Designing a minibinder against a Trichinella nativa BTB/POZ domain protein

The target was a putative BTB/POZ domain protein from Trichinella nativa, with this sequence: MADSQDDLSTSAEECSPVNQNCILMRTAQRLEEFYRKGLMCDVCLITGHKRIQAHRVVLAAASDYFHALFTTNMKESLSDEVHIGSIDPDILEAIITYCYSGVIEVNEMNVENLFQGASMLQVPSVVDRCSELLIEKLHPSNCIGIRSFADRNGCDVLMDAAEKFVYVSK

The starting minibinder was: SQEDQEEAMMVQYLAFIQIVVAEETKNPAKRKRILSKTLKKLEKALKKHPNSKALKQLIEFVKEALAQ

Here is the predicted structure of the unmutated complex.
Amino acid sequence: MADSQDDLSTSAEECSPVNQNCILMRTAQRLEEFYRKGLMCDVCLITGHKRIQAHRVVLAAASDYFHALFTTNMKESLSDEVHIGSIDPDILEAIITYCYSGVIEVNEMNVENLFQGASMLQVPSVVDRCSELLIEKLHPSNCIGIRSFADRNGCDVLMDAAEKFVYVSK
Amino acid sequence: SQEDQEEAMMVQYLAFIQIVVAEETKNPAKRKRILSKTLKKLEKALKKHPNSKALKQLIEFVKEALAQ
Repeated sequence: MADSQDDLSTSAEECSPVNQNCILMRTAQRLEEFYRKGLMCDVCLITGHKRIQAHRVVLAAASDYFHALFTTNMKESLSDEVHIGSIDPDILEAIITYCYSGVIEVNEMNVENLFQGASMLQVPSVVDRCSELLIEKLHPSNCIGIRSFADRNGCDVLMDAAEKFVYVSK
Repeated sequence: SQEDQEEAMMVQYLAFIQIVVAEETKNPAKRKRILSKTLKKLEKALKKHPNSKALKQLIEFVKEALAQ
């Protein structure tokens, strides 16, 4: 019985699950480096006076808003620029950077704007981080306000936590 | 179509993976083979998506790497 064999495996080393995970992690790190250097970017996000160069495939993977935007069939008129005017430029940049790094600073100063921006862009991991901080920061002095915020933004997890806190704190 | 744009994005992502694999491949002949296969896949995808800047930029990068 004669078998045809591929001679690609000369070293006899198999790609283990750990090695595969390492290459995917290194690829993500390399794409973040490209982002920071502006290399191979294929879209520019315009927000006020700020311009953010990015990669469509990364944004679409992290954000259902961008996924829908970049997969719409728009022949010859597909723009290299995307205008996003409803999100604070610094908030937008933080969310875009998060798409590459998986790291975002969430604090009391930015949490509400970040929640709303990530909700608009449909980046649920950031929305969840913001909700977790707001729940963590619940206090008698702010719990009515946090409940109102959750109601306005339709966040059931935050609403449930805030209502329980209001009930216990009466 | 949406399916066509998703396919183009998958090809782009797989190409990024193969570029990193090639960069970490010490054997020059194997590295060149990886890049050549990647280039063929990118060129095939570009025919289906001739206005894709992402595919054009990746093709240019791979061609430059092959020329070294």

All structures and outcomes here were predicted by computer, and none was measured in an experiment.

Step 1 was F16L+I19L, and predicted affinity fell. On the binder's first helix, F16 had rested against the target's L31, F34 and M40, whereas leucine kept only L31. Position 19 made no lasting contact either way. Although the binder's Q12 picked up target V57, the likely explanation was that leucine covered this hydrophobic patch less well than a broad aromatic ring.

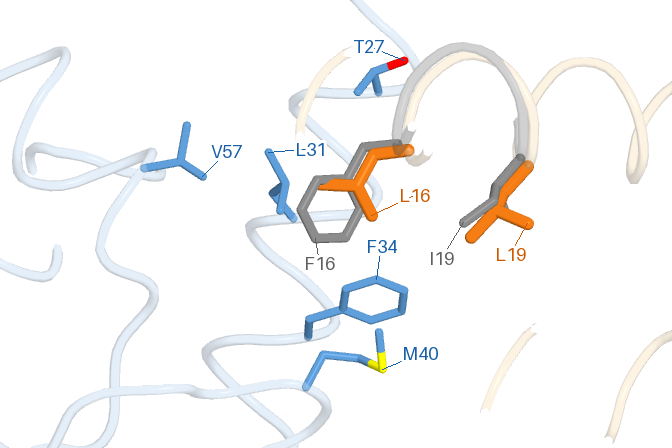
F16L+I19L near target T27, L31, F34, M40 and V57, with old side chains in gray, new ones in orange and target residues in blue. Dashes in these pictures mark polar contacts in a single prediction; only those that persist from model to model count as bonds in the text.

In step 2, Y13W+I17V raised predicted affinity and became the running best. Y13, also on the first helix, had only grazed the target, but tryptophan settled against target T27, L31 and V57. Valine at 17 loosened the contact with target T27, while the binder's F16 gained target V57. The larger indole ring plausibly filled the nonpolar surface better, though the mutations were not tested separately.

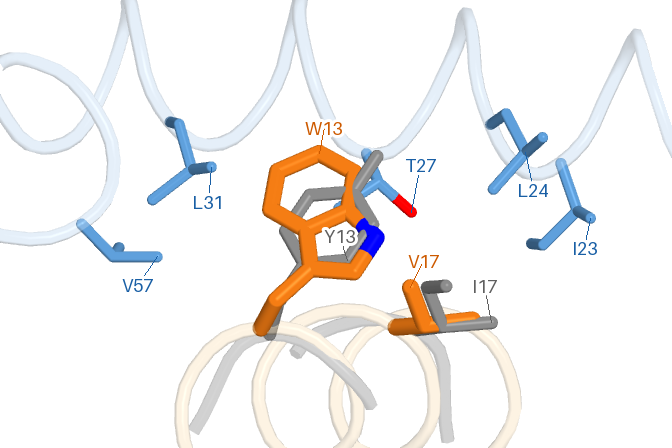
Y13W+I17V beside target I23, L24, T27, L31 and V57.

Step 3 added F16L+E23M to that design, and computed binding went down sharply. The prediction could not place this variant reliably, so its contacts were unknown. It had given up both the ring at 16 and the negative charge with which binder E23 formed a salt bridge to target R30. Either loss could have mattered.

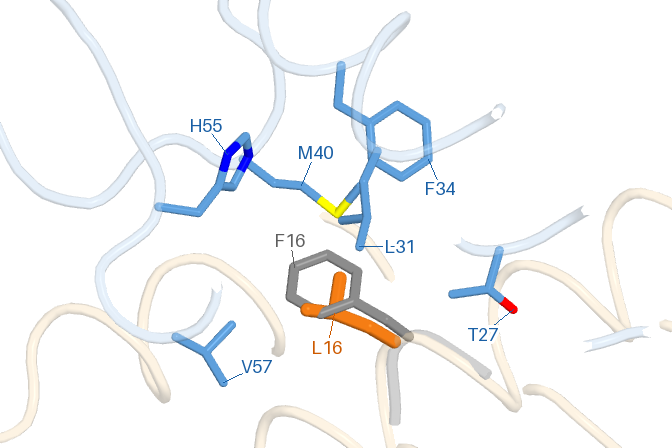
F16L with target L31, F34, M40 and V57 around it.

With M9L alone, in step 4, the design was expected to be a stronger binder, and it took over as the running best. Methionine on the first helix had touched target A60, F70 and T71; leucine lay against R56 and V57 instead. Its branched, less flexible side chain may have fitted that spot more snugly. Leucine also favors helices and can pack along the hydrocarbon stem of an arginine.

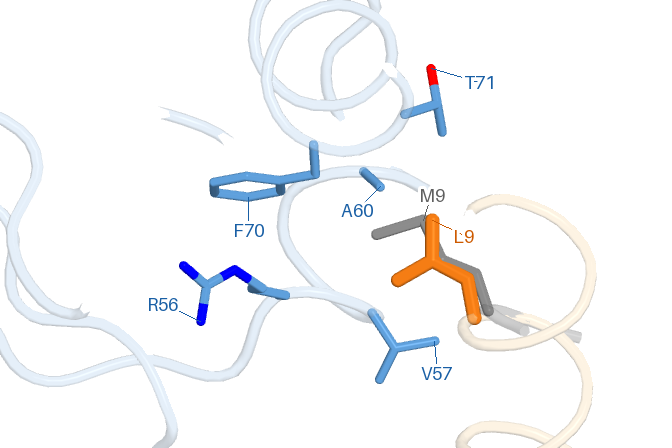
M9L among target R56, V57, A60, F70 and T71.

Step 5 tried L9V+E23D+K30Y, and predicted affinity dropped steeply. No dependable bound structure emerged. Valine shortened the side chain facing target R56 and V57, and aspartate shortened the one paired with target R30. Both also suit helices less well than the residues they replaced. The binder's K30, on its second helix, had made no regular contact.

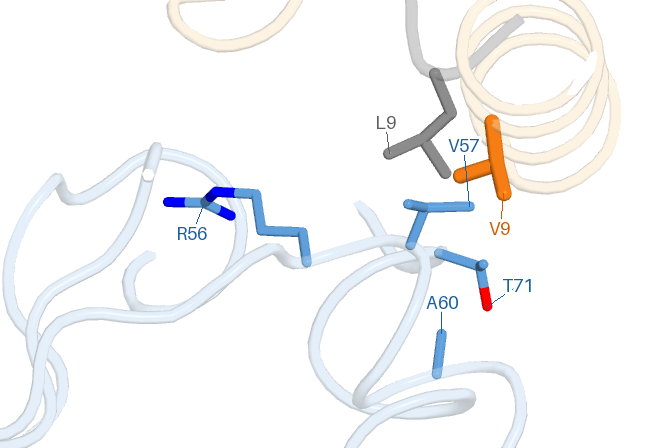
L9V near target R56, V57, A60 and T71.

F61Y, in step 6, left computed binding about the same, and the running best stayed. On the binder's third helix, either ring lay against target M40. Methionine sulfur packs well with aromatic rings, and the added hydroxyl apparently brought neither benefit nor cost.

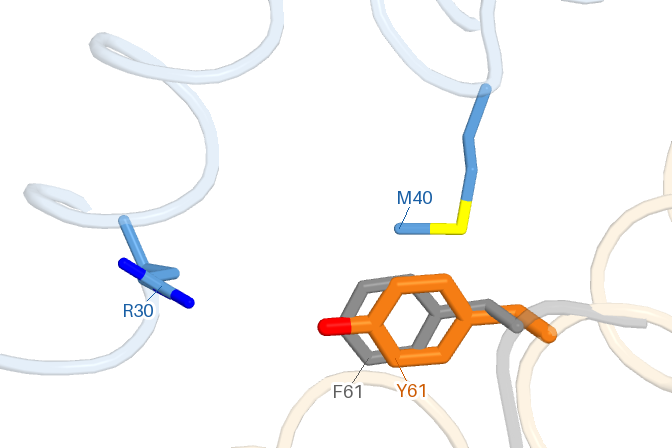
F61Y next to target R30 and M40.

Step 7 combined Q2K+W13F+F16V, giving what was expected to be a much weaker binder. Its position on the target was uncertain. Binder Q2 had touched target T71, while W13 and F16 together covered the surface around target L31. Shrinking both of these neighbors probably left that surface poorly filled.

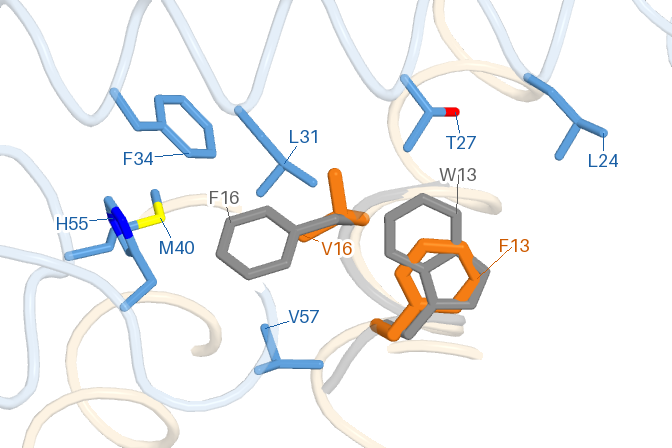
F16V+W13F facing target T27, L31, F34, M40 and V57.

Predicted affinity fell with Q2R+E23D in step 8. Arginine only brushed target T71 and T72, where glutamine had rested on T71. Aspartate kept the salt bridge to target R30. Elsewhere, binder K53 gained packing against target D80, but L9 lost target R56 and Q57 lost its packing against target M40. A shorter acid may have shifted the binder, though the arginine could also have been responsible.

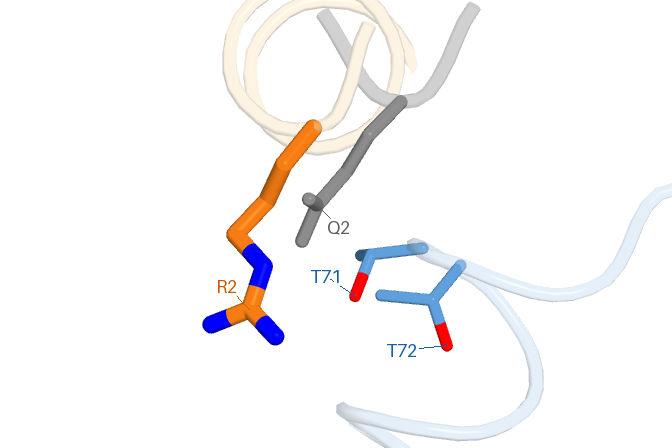
Q2R beside target T71 and T72.

Step 9 made A54K+F61M on the third helix, and computed binding went far down, with no trustworthy placement on the target. The small A54 had sat against target D42. Lysine offered a complementary charge there but may have needed more room than was available. The accompanying mutation removed the ring from target M40, so the cause remained open.

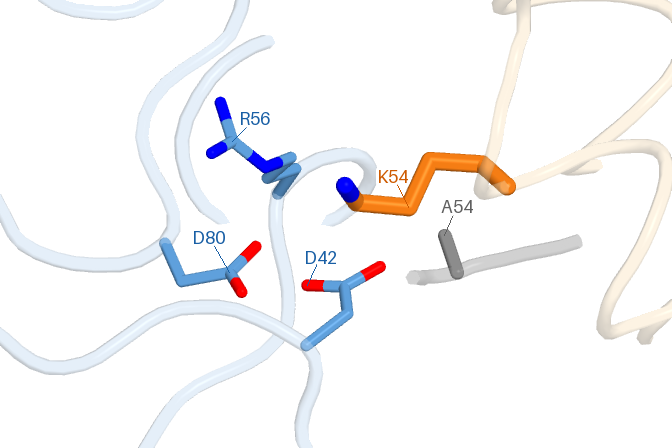
A54K near target D42, R56 and D80.

In step 10, E6S+Q12W+F16V+A54Y brought a large fall in predicted affinity. The bound arrangement again could not be established. Serine shortened the side chain that had reached target H67 and T71, and valine removed the ring at 16. Meanwhile, bulky aromatics replaced binder Q12 and A54, both near target D42. Lost packing and crowding were both plausible.

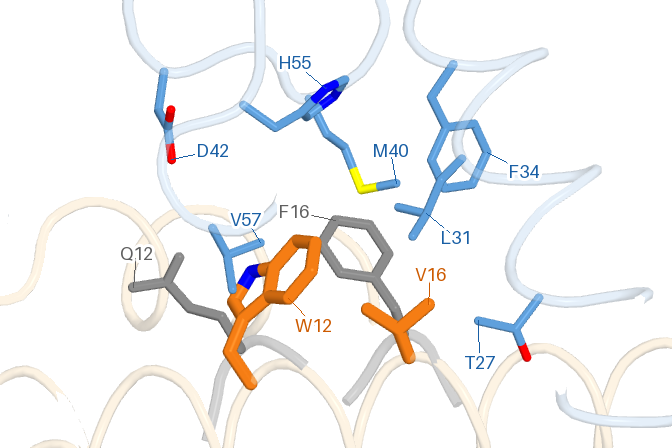
F16V+Q12W with target L31, F34, M40, D42 and V57.

Step 11 introduced Q2K+H49T+Q57L; computed binding went up, and this became the running best. Lysine kept the contact with target T71, and loop position 49 had no persistent contact before or after. On the third helix, leucine at 57 gave up a hydrogen bond to the backbone of target C41, kept M40 and added D42. Binder L9, Q12 and L58 also gained contacts with target A60, V57 and M40, respectively. Better nonpolar packing around that methionine may have outweighed the lost bond, but Q57L was not tested alone.

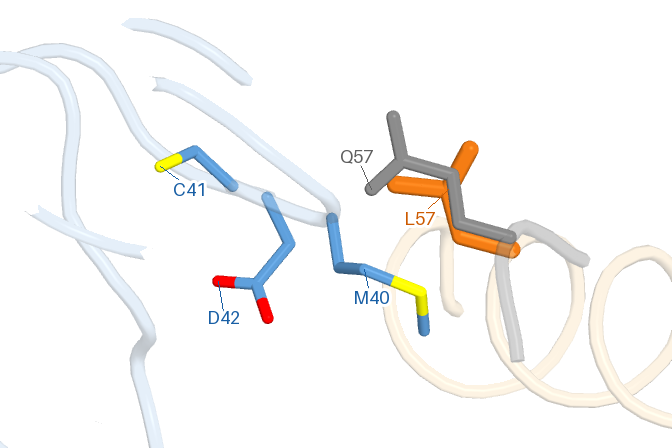
Q57L against target M40, C41 and D42.

Step 12, L9F+E23Y, was expected to be a far weaker binder. Phenylalanine kept the leucine's partners and also reached target F70 and T71. Tyrosine, however, lost the salt bridge to target R30 and found no stable replacement, while binder W13 traded target T27 for V57. The missing charge pair was a likely cause, although the larger ring at 9 might also have displaced the helix.

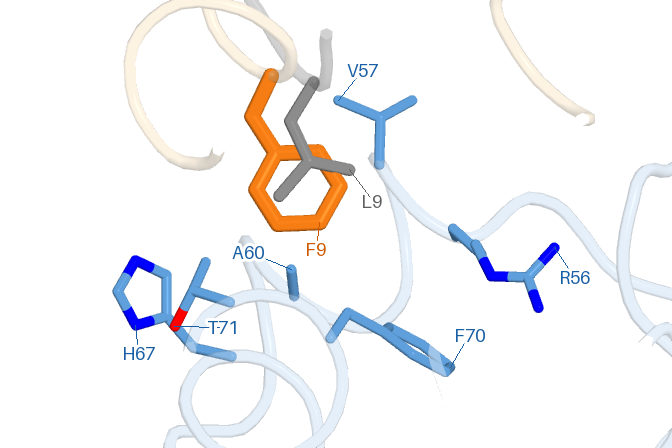
L9F among target R56, V57, A60, H67, F70 and T71.

For K2Q+W13Y+F16L, step 13, predicted affinity fell a long way. Position 2 still touched target T71. Tyrosine at 13 lost the hold on target T27 and L31, merely skimming L24 and V57, and leucine at 16 retained only L31. These losses supported the idea that the patch needed large rings at both positions.

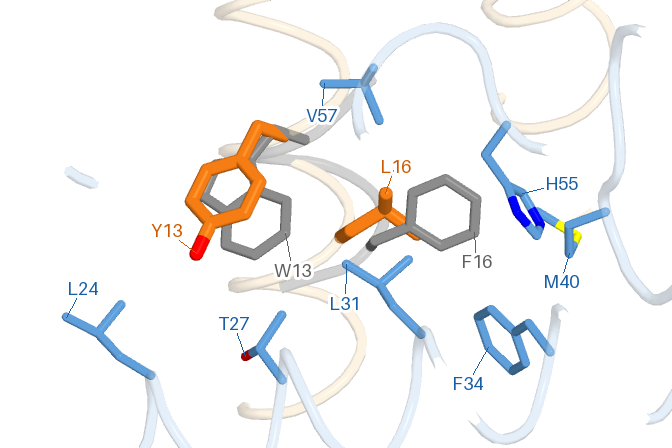
F16L+W13Y facing target L24, T27, L31, F34, M40 and V57.

Step 14 tested S1A+Q5H+E24P, and computed binding went down heavily. Position 1 had no regular partner, and histidine at 5 touched target T71 as glutamine had. Proline removed the salt bridge between binder E24 and target R26, although binder V20 gained contact with that arginine. Lacking a backbone NH, proline may also have disturbed the first helix.

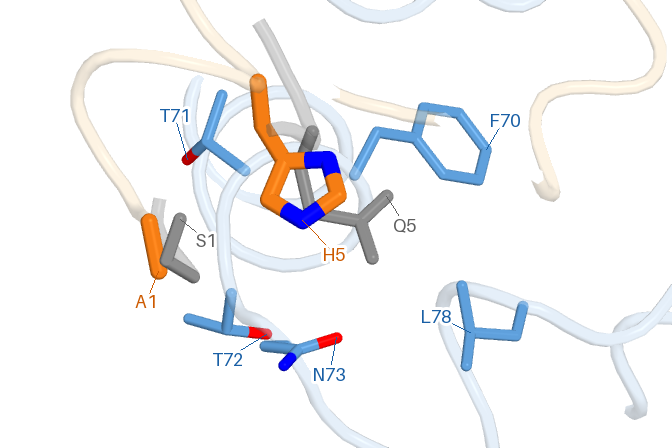
Q5H+S1A near target F70, T71, T72, N73 and L78.

M10R, in step 15, made no real difference to predicted affinity and was not kept. Neither side chain engaged the target consistently, which probably explained why this first-helix position tolerated a switch from nonpolar to charged.

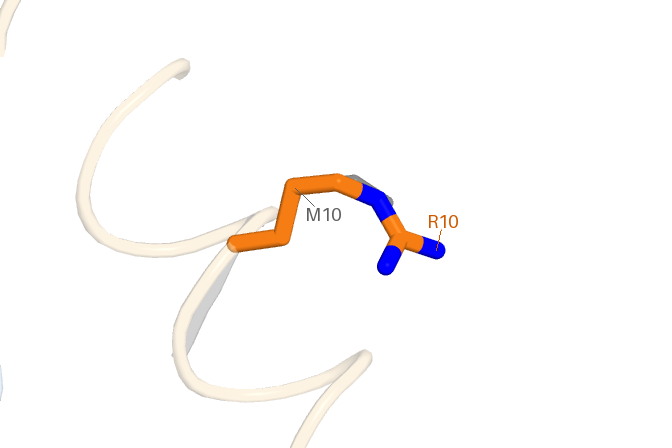
M10R, with no target residue close enough to be drawn.

After F16L+T49N+L57Q in step 16, the design was expected to be a much weaker binder, and its binding geometry was unresolved. Loop position 49 had made no sustained contact, but binder F16 and L57 had both leaned on target M40. A smaller side chain at one and a polar one at the other probably undermined that shared packing.

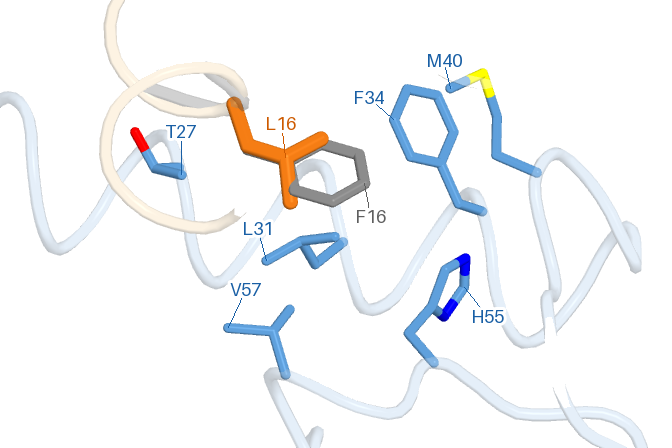
F16L near target L31, F34, M40 and V57, with the variant laid onto the earlier design's pose.

Step 17 paired E6L+L57M, and predicted affinity fell sharply. Leucine at 6 kept target T71 but lost H67. Methionine at 57 kept target M40 and D42 and added C41, and binder W13 gained target V57. The contacts did not readily explain so large a drop, though losing an acid beside the histidine may have contributed.

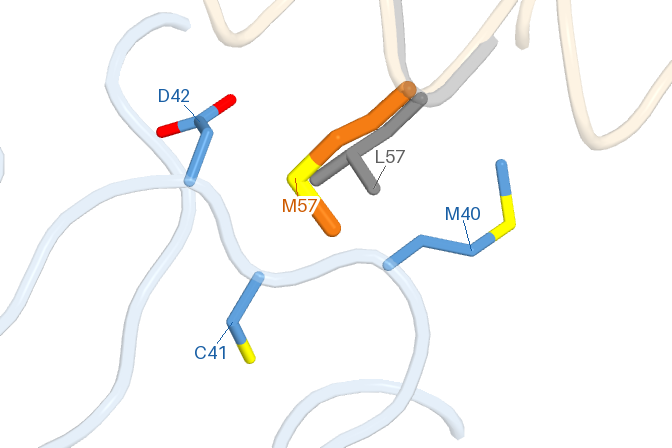
L57M against target M40, C41 and D42.

With K2E+Q5E+E23Q+E24N in step 18, computed binding went down substantially. Position 2 moved from target T71 to T72, while position 5 stayed on T71. The amides at 23 and 24 formed hydrogen bonds to target R30 and R26 in place of salt bridges. Binder E6 gained a hydrogen bond to target H67, and V20 reached target R26. Neutral partners probably served the arginines less well, though the new acids could have shared the blame.

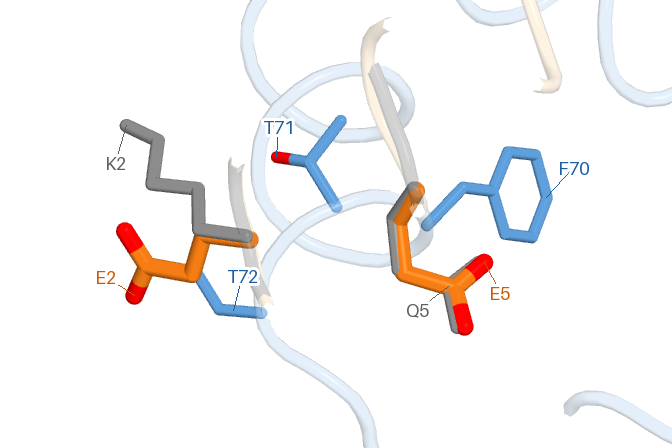
Q5E+K2E near target F70, T71 and T72, with the old binder laid onto the new pose.

Step 19 made Q12T+K40R+E43Q+A65M; predicted affinity rose, and the variant became the running best. Threonine at 12 touched target V57 as glutamine had, perhaps helped by its methyl group. Binder positions 40 and 43 on the second helix and 65 on the third had no lasting contact before or after. Binder E6 gained a hydrogen bond to target H67, but the contacts did not show which mutation was responsible for the improvement.

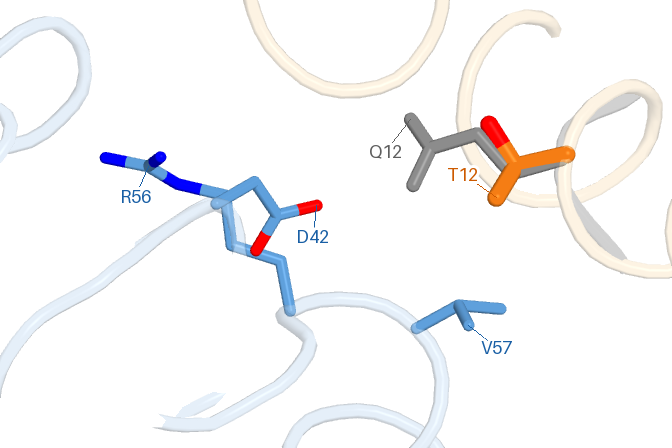
Q12T beside target D42, R56 and V57.

That design was the best overall. It carried Q2K+M9L+Q12T+Y13W+I17V+K40R+E43Q+H49T+Q57L+A65M, had a confidently predicted interface, and was expected to be a far stronger binder than the start. Its sequence was: SKEDQEEALMVTWLAFVQIVVAEETKNPAKRKRILSKTLRKLQKALKKTPNSKALKLLIEFVKEMLAQ

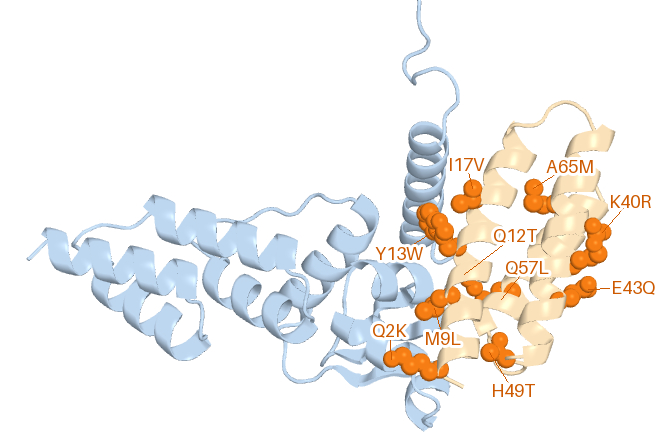
The final complex, with the target in pale blue, the binder in pale orange and side chains that differ from the start as orange spheres.

Overall, the predictions favored a first helix with a large hydrophobic face: binder W13 on target L24, T27 and L31, and F16 on target L31, F34 and V57. Leucine suited position 9, against target R56, V57 and A60, and M9L was the only gain traced to a single mutation. Binder V17, V20 and V21 extended this face over target I23 and T27.

Around that core, the predictions favored glutamates at binder positions 23 and 24 for target R30 and R26, and at 6 for target H67. On the third helix, the best design surrounded target M40 with L57, L58 and an aromatic at 61, where phenylalanine and tyrosine did about equally well. It also kept the small A54 against target D42, and K53 paired with target D80.

The changes to avoid were smaller side chains at binder positions 13 and 16, replacement of those glutamates, bulk at 54 and proline within the first helix. Each came bundled with other mutations, so the warnings were firmest at 16 and 23, where predicted affinity fell repeatedly and in every variant tried.